Biochemist: Which surface does this nanobody cover on its target, a MarR family transcriptional regulator for hemolysin from Hyphomicrobiales?

The target sequence: MTIAYDRVFSRRREVAFALHDAARMLRTYSDHRARELNTTRAQWAVLVRLQRCEGAKQSELAELLDIAPITLARLVDKLDAAGLVERRADPTDRRAHRLHLTDKAIPALGALGALAEDVMSRALAGVDDATVEAILVGLATIKANLKSELHPGACHK

The starting nanobody: EVQLVESGGGLVQPGGSLRLSCAASGGTSSIPVMGWFRQAPGKEREFVAAITIEGGSAAYADSVKGRFTISADNSKNTAYLQMNSLKPEDTAVYYCAKLDALKATDWGQGTLVTVSS

This is the structural model for those sequences.
């Protein structure tokens, strides 16, 4: 039995499991914390993503968030009713809507920013800066490799 | 239903410092996040800083990073904003806020900060 070969192959599979588990646990914890601000992780994710891609088509945002279009529509309906997001007609496609943050979103994003810092401070306790950087580089590389196998969304920048 | 009382504003020369306080009272529940916003004459209200009251974790606007520090006293539901290296561009009415993601923000009445030589 070649221990070195088996260990390398086994470690690569462990990355996939570790990534899935860590992401699931972070989503669960973030959703528990989001209740402190009377929101959900899903609504939180929409606001944060739209802050980086203001004016995105609703369909493009659903792809970026990896959720079904109907799921995003329901989230946007709630955020619109709260006055945080508004739909505007797409000047180049009258059947499409582009999503914009309102001025009322500024306080909401401020609150979520502080909460995000707290969540990550707890999640990264005991992880030094060099390890954080290594994680970021590794994850960016994985995303780039997989993106070349998939087609990108409009707000990939 | 939550009442927010700001204090500590005033006139200061460029390069000076001020410390703002915001005490929250009333309401029925704990306040998980408090923040500071500011509005200069003729401009829109803008975010300055926010803090989780229990955890003490903070977020800042880029324009104030390194100069302003937000802190909290969880036992008093009070947030503080230490403003150092003040610039004329920091002149504004500063508003304390109880922050929420979906519900309307509860605002204080504001305290004026004037930075002028």
């Amino acid at each position: 039995m070649t221990i070195a070969y088996d260990r390398v192959f086994s470690r690569r599979r462990e990355v996939a499991f570790a990534l899935h588990d860590a992401a699931r646990m972070l989503r669960t914890y973030s959703d528990h914390r989001a209740r402190e601000l009377n929101t959900t992780r899903a609504q939180w994710a929409v606001l944060v993503r739209l802050q980086r891609c203001e004016g995105a088509k609703q369909s493009e945002l659903a792809e970026l968030l990896d959720i079904a279009p109907i799921t995003l529509a329901r989230l946007v309906d709630k955020l619109d009713a709260a006055g945080l997001v508004e739909r505007r007609a797409d000047p180049t496609d009258r059947r499409a809507h582009r999503l914009h943050l309102t001025d009322k979103a500024i306080p909401a994003l401020g609150a979520l920013g502080a909460l995000a810092e707290d969540v990550m401070s707890r999640a990264l306790a005991g992880v030094d800066d060099a390890t954080v950087e290594a994680i970021l580089v590794g994850l960016a590389t994985i995303k780039a490799n997989l993106k070349s196998e998939l087609h990108p969304g409009a707000c990939h920048k | 239903e939550v009442q927010l009382v700001e204090s500590g504003g005033g006139l200061v020369q460029p390069g000076g410092s001020l410390r703002l306080s915001c005490a929250a009272s009333g309401g029925t529940s704990s306040i998980p996040v408090m923040g500071w916003f500011r509005q200069a004459p003729g401009k829109e209200r803008e975010f300055v800083a926010a803090i989780t009251i229990e955890g003490g974790s903070a977020a800042y606007a880029d324009s104030v990073k390194g100069r302003f520090t937000i802190s909290a006293d969880n036992s008093k539901n009070t947030a503080y904003l230490q403003m150092n290296s003040l610039k004329p561009e920091d002149t504004a009415v500063y508003y304390c806020a109880k922050l929420d993601a979906l519900k309307a923000t509860d605002w204080g009445q504001g305290t004026l900060v004037t930075v002028s030589s």

Structural biologist: Mainly a helical stretch from target I106 to D118, plus a patch from E36 to T39 where a helix runs into a loop. Numbering is sequential along each chain, with no antibody scheme. Every structure and outcome here is a computed prediction, untested by experiment.

Biochemist: Which way do M34L and L99M together shift the nanobody's predicted affinity?

Structural biologist: Upward, so this mutant becomes the current lead. In CDR3, M99 keeps leucine's contacts with target P107 and A111 and also reaches G110, perhaps because a flexible chain fits that flat helical face. CDR1 position 34 makes no lasting contact either way, but I can't separate the substitutions.

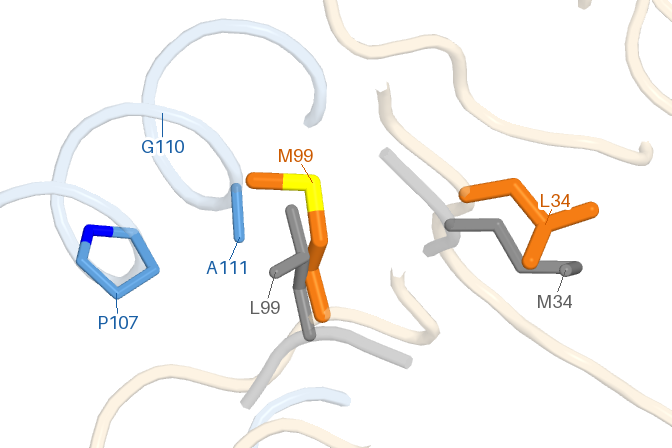
L99M and M34L with target P107, G110 and A111, showing old side chains in gray, new ones in orange and target residues in blue. Here and below, any dashes link polar atoms that lie close in one sampled model; the description keeps to bonds found in a majority of the models.

Biochemist: Would you expect P32L, V33I and L102V to destabilise the complex?

Structural biologist: Yes, it is likely much less stable. The CDR1 positions keep their partners, 32 against target E36 and 33 against L37 and A111. In CDR3, L102 rests on target T39, Q43 and L84, whereas the shorter valine only grazes that area. Binder D100, K103 and M99 also lose contacts.

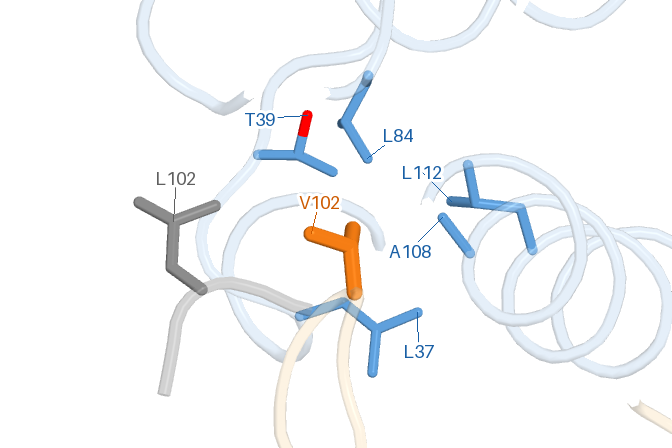
L102V with target L37, T39, L84, A108 and L112, the old binder overlaid on the new pose.

Biochemist: Do I51V and T105I make the association less stable?

Structural biologist: No, it is predicted to be more stable, and both carry forward in the current lead. CDR3 T105 only brushes target P107, while isoleucine sits against it, a plausible nonpolar match for the proline ring. CDR2 position 51 stays marginal to target A114. Binder T52 gains contact with target L115, though M99 loses G110.

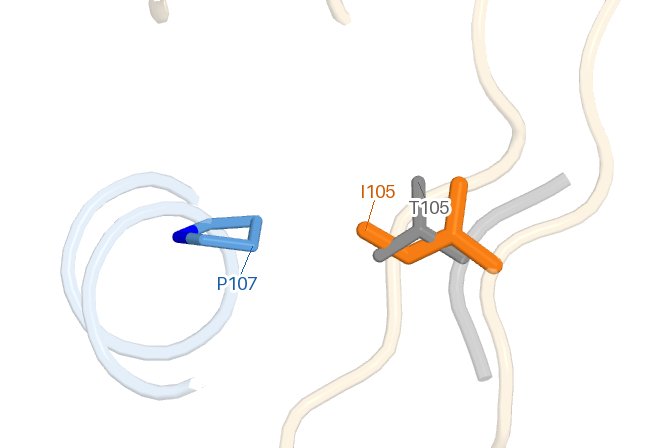
T105I beside target P107.

Biochemist: Rate A59E, L102I and I105L as positive, negative or null for affinity.

Structural biologist: Null, most likely, so the current lead stays. In CDR2, E59 still covers target G113 and A114 but brings negative charge near E117. Binder I102 keeps target T39 and trades L84 for N38 and A82, while L105 stays on P107. Gains and losses may cancel.

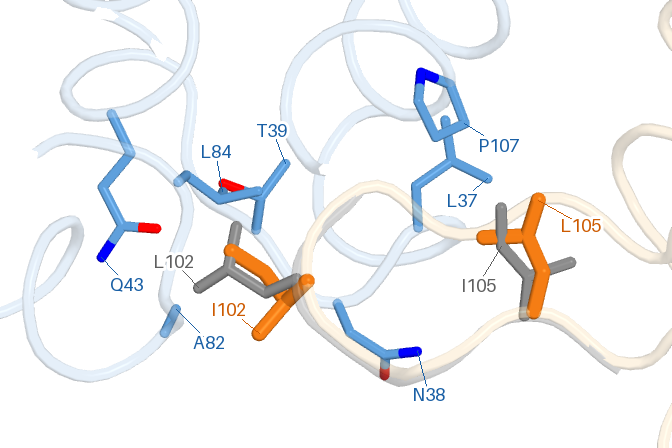
L102I and I105L with target N38, T39, A82, L84 and P107.

Biochemist: In which direction do A50S and S57P, both in CDR2, move affinity?

Structural biologist: Likely far downward, with no reliable placement of the nanobody. Binder A50 hardly meets the target, but S57 lies against target E117 and D118 and hydrogen-bonds to D118. Proline cannot donate that bond and constrains the backbone, which may explain the result.

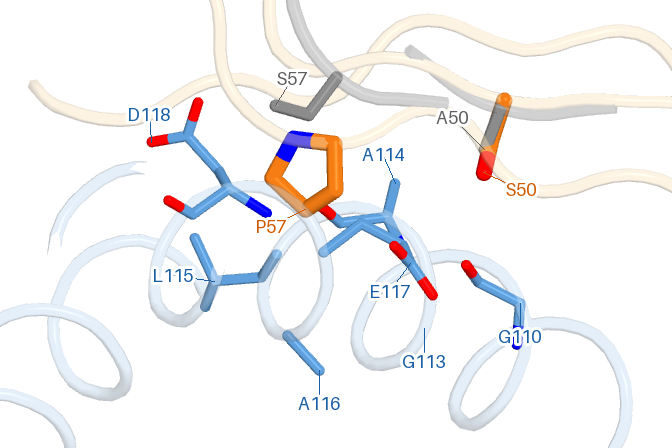
S57P and A50S overlaid on the earlier pose, near target G110, A114, E117 and D118.

Biochemist: Should S57N, A59Q and L102N destabilise the complex?

Structural biologist: Yes, it is predicted to weaken. Binder N57 preserves the hydrogen bond to target D118, and Q59 still covers G113 and A114. Binder N102 leaves target T39 and L84 to bond with the backbone of N38, and I suspect that poorly replaces leucine's nonpolar packing.

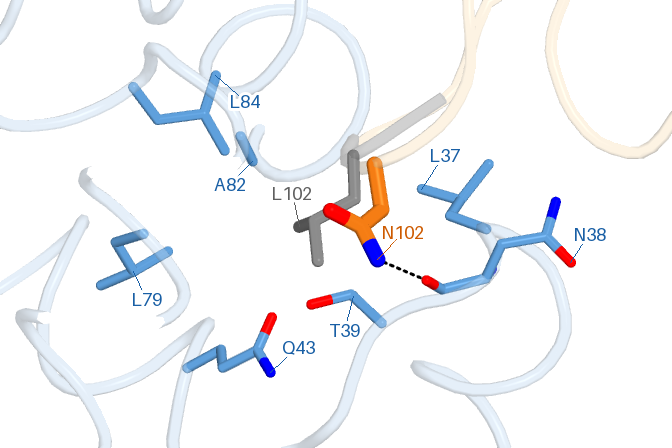
L102N with target N38, T39 and L84.

Biochemist: Is the association less stable with T52M and A58H?

Structural biologist: Yes, far less in the prediction, and the binding mode becomes uncertain. Binder T52 nestles against target A114, L115 and D118, hydrogen-bonding to D118, while A58 only skims A114 and E117. Both replacements are larger and might crowd CDR2 against the helix.

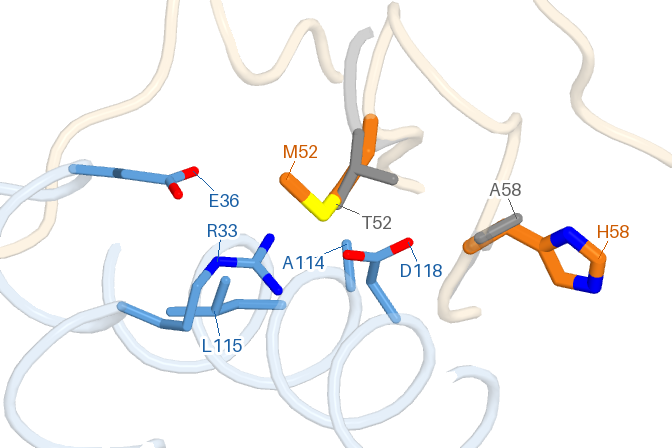
T52M and A58H with target R33, E36, A114, L115 and D118.

Biochemist: Are G55D and G56P positive, negative or null?

Structural biologist: Strongly negative, most likely, and no trustworthy pose emerges. These CDR2 glycines barely reach target D118, so their contacts explain little. Aspartate could be repelled by D118, and proline could prevent a turn that glycine allows.

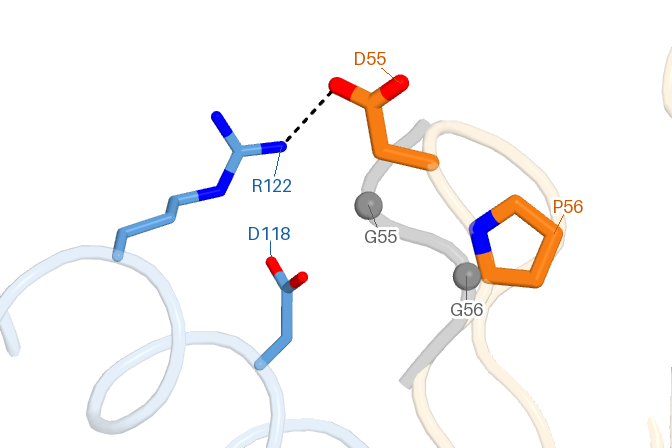
G55D and G56P near target D118 and R122.

Biochemist: Predict the shift in affinity for V51I with K103E.

Structural biologist: Likely steeply downward, without a dependable pose. Earlier designs accommodate I51, so suspicion falls on the CDR3 charge reversal, although it isn't isolated. Binder K103 leans on target N38, which is neutral, so that contact alone doesn't explain such a drop.

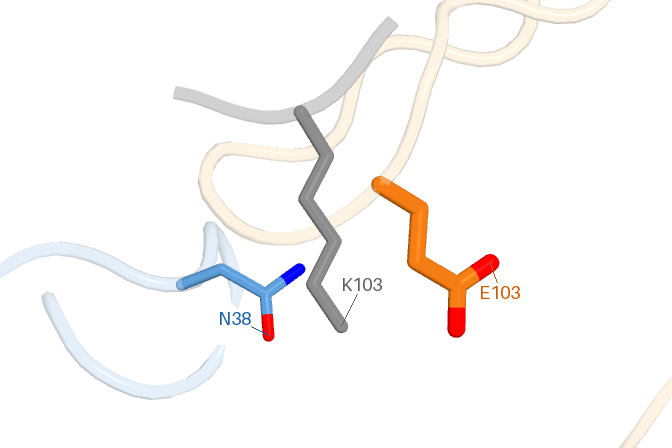
K103E overlaid on the earlier pose, beside target N38.

Biochemist: Would T52I and D100M destabilise the complex?

Structural biologist: Yes, severely by prediction, leaving the placement unresolved. In CDR3, D100 lies against target L37 and N38 and hydrogen-bonds to N38, a role methionine fills poorly. Isoleucine at binder position 52 adds bulk and removes the hydroxyl near target D118. Either change could be responsible.

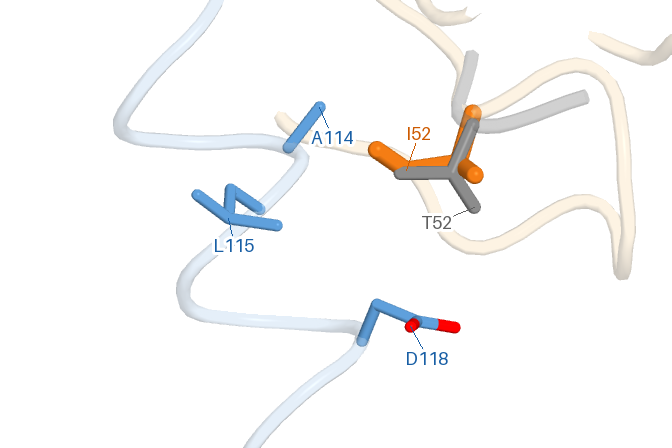
T52I with target A114, L115 and D118.

Biochemist: Do S57W and D100Y loosen the association?

Structural biologist: Yes, it is expected to be far less stable, and the model settles on no convincing pose. Large aromatics replace small polar residues that hydrogen-bond to target D118 and N38, respectively. The rings may not fit where those short side chains do.

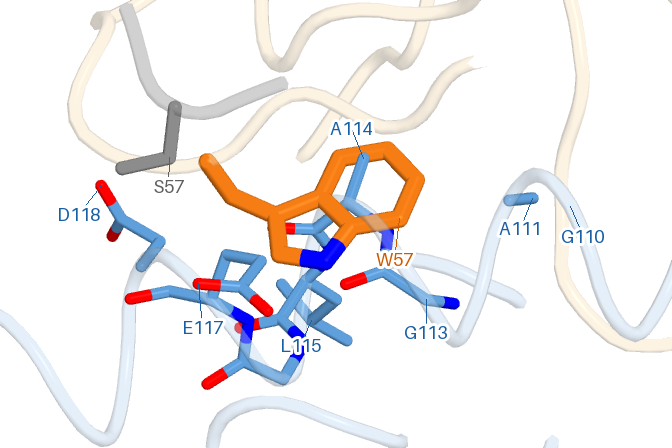
S57W overlaid on the earlier pose, near target A114, E117 and D118.

Biochemist: How do you rate S57N with A58M?

Structural biologist: Very negative, most likely, with the pose in doubt. Binder N57 keeps its bond to target D118 in an earlier mutant, so methionine replacing the small A58, beside target A114 and E117, is the likelier problem. The combination could also matter.

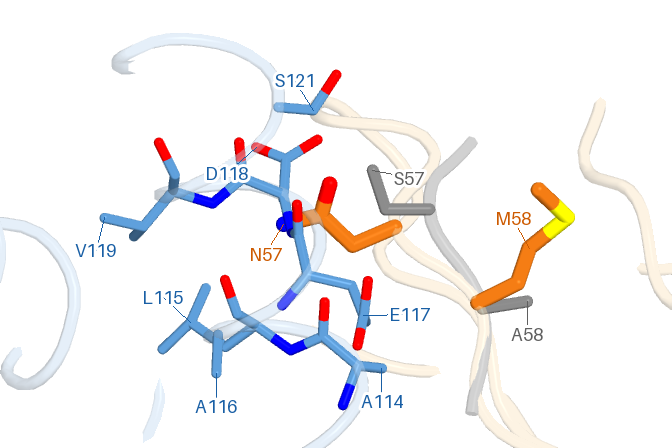
S57N and A58M overlaid on the earlier pose, near target A114, E117, D118 and S121.

Biochemist: Which way does affinity go with T52V and L102T?

Structural biologist: Likely sharply down. Binder V52 retains the packing on target A114, L115 and D118, but not the hydrogen bond. Binder T102 abandons target T39 and L84 for a bond to the N38 backbone, much as asparagine does, and neighbouring D100 and K103 lose contacts. That loop may be the larger problem.

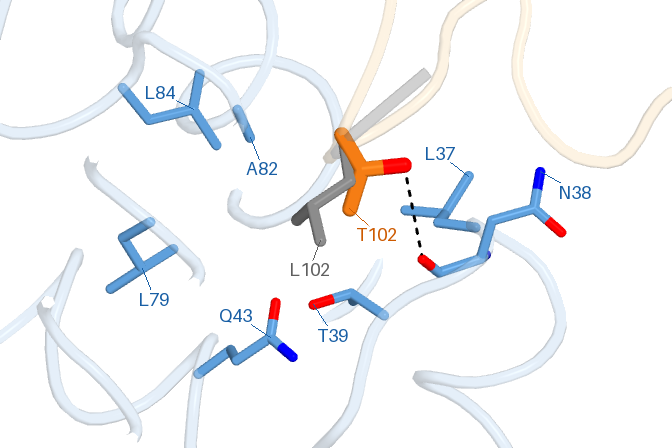
L102T with target N38, T39 and L84.

Biochemist: Do you expect G55E, D100T and L102I to destabilise the complex?

Structural biologist: Yes, it is likely destabilised, despite some new contacts. Binder E55 forms a salt bridge with target R33 but sits near the acidic E36 and D118. Binder I102 packs against target T39, L84, A108 and L112, yet T100 loses the bond to N38. CDR1 also slips off target E36 and L37, and binder T52 loses its bond to D118.

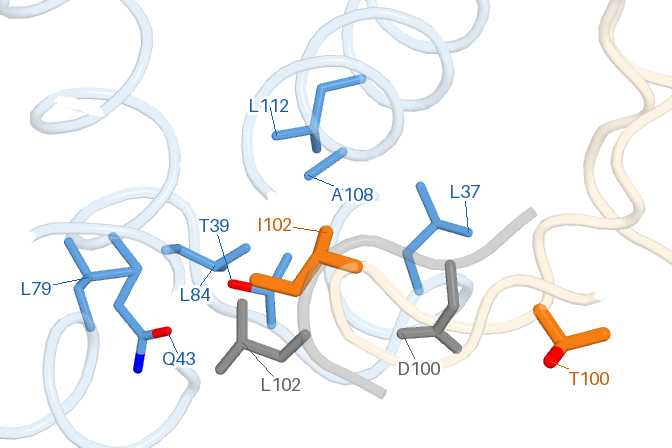
L102I and D100T with target L37, T39, L84, A108 and L112.

Biochemist: Does the association become less stable with G55P and L102F?

Structural biologist: Yes, far less is predicted, and no credible pose remains. Proline could distort CDR2 near target D118, and phenylalanine may be too bulky for leucine's place against target T39 and L84. I can't tell which dominates.

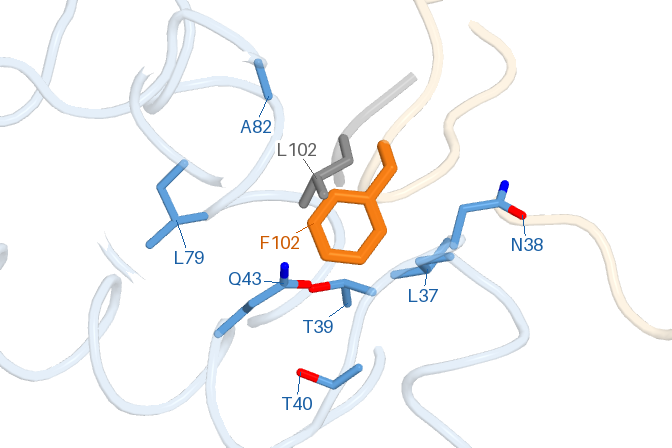
L102F overlaid on the earlier pose, near target L37, N38, T39 and A82.

Biochemist: What is your rating for P32V, T52V and G55S?

Structural biologist: Positive, most likely, and all three join the current lead. Binder V32 keeps target E36 and adds the nonpolar L37. Binder V52 preserves threonine's packing without its hydrogen bond to target D118, while S55 now bonds to D118, perhaps compensating. Binder M99 regains target G110. T52V also appears in a much poorer mutant, so its companions evidently matter.

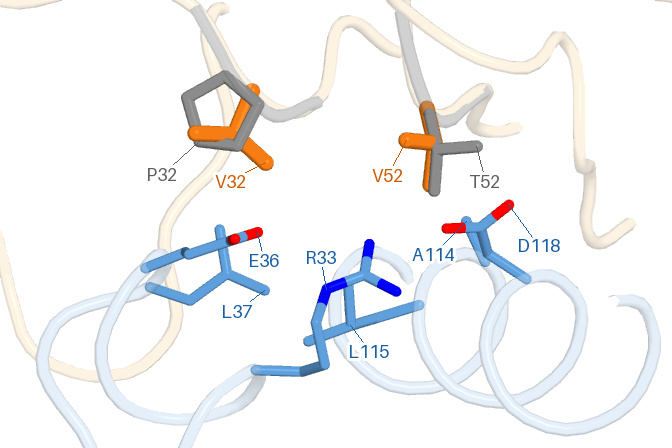
T52V and P32V with target E36, L37, A114, L115 and D118.

Biochemist: Where do S55G and D100E take affinity?

Structural biologist: Likely downward. Glycine gives up serine's hydrogen bond to target D118. The longer binder E100 still bonds to target N38 but no longer packs against L37 and N38, so keeping the charge may not be enough. Both losses could contribute.

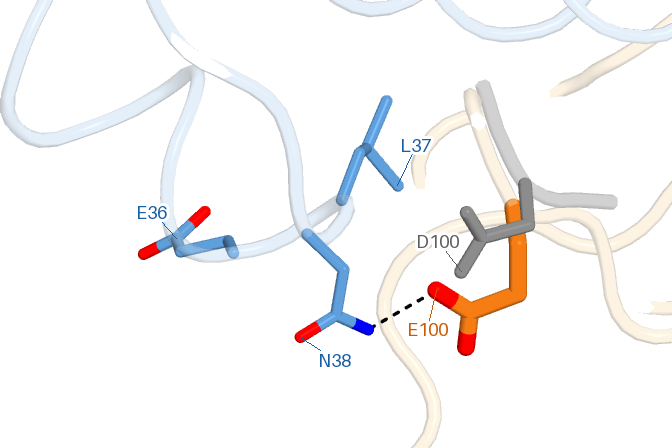
D100E with target E36, L37 and N38.

Biochemist: Would A58L and I105V destabilise the complex?

Structural biologist: Yes, it is likely less stable. Leucine, like alanine, hardly touches target A114 and E117, and binder V105 still meets P107. Binder V52 loses target L115, though framework F37 gains I106. Bulk at position 58 may nudge CDR2, but the contacts don't settle it.

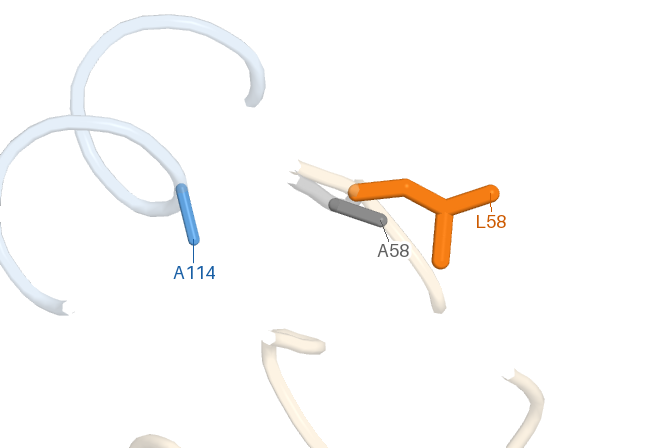
A58L beside target A114.

Biochemist: Which design is best overall?

Structural biologist: The current lead, carrying P32V, M34L, I51V, T52V, G55S, L99M and T105I. It is predicted to bind far better than the start, with a confidently modelled interface.

Its sequence: EVQLVESGGGLVQPGGSLRLSCAASGGTSSIVVLGWFRQAPGKEREFVAAVVIESGSAAYADSVKGRFTISADNSKNTAYLQMNSLKPEDTAVYYCAKMDALKAIDWGQGTLVTVSS

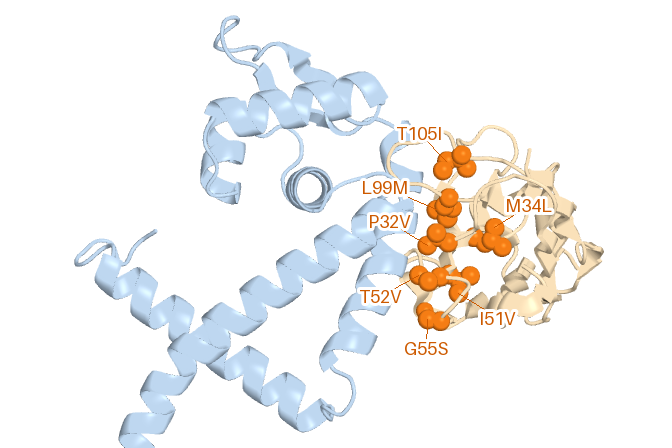
The final complex, with the target pale blue, the binder pale orange and side chains that differ from the start as orange spheres.

Biochemist: So what does this target want from a binder?

Structural biologist: The predictions favor nonpolar packing along the helix, from binder M99, I105 and framework F37 and F47 over target P107 to A111, then compact V52 and A59 over G113 to L115. At target D118 they favor small hydrogen-bond donors, S55 and S57.

On the other patch, they favor valines at binder positions 32 and 33 against target L37, D100 bonding to N38 with K103 alongside, and A101 making a backbone hydrogen bond to L37. Position 102 suits a medium-sized aliphatic side chain against target T39 and L84: leucine, or possibly isoleucine.

They disfavor mutants with prolines at binder positions 55 to 57, acids at 55 or 103, extra bulk at 52 or 58, a replacement for D100, or a small, polar or aromatic residue at 102. The substitutions all come in groups, so these preferences for single positions remain inferences.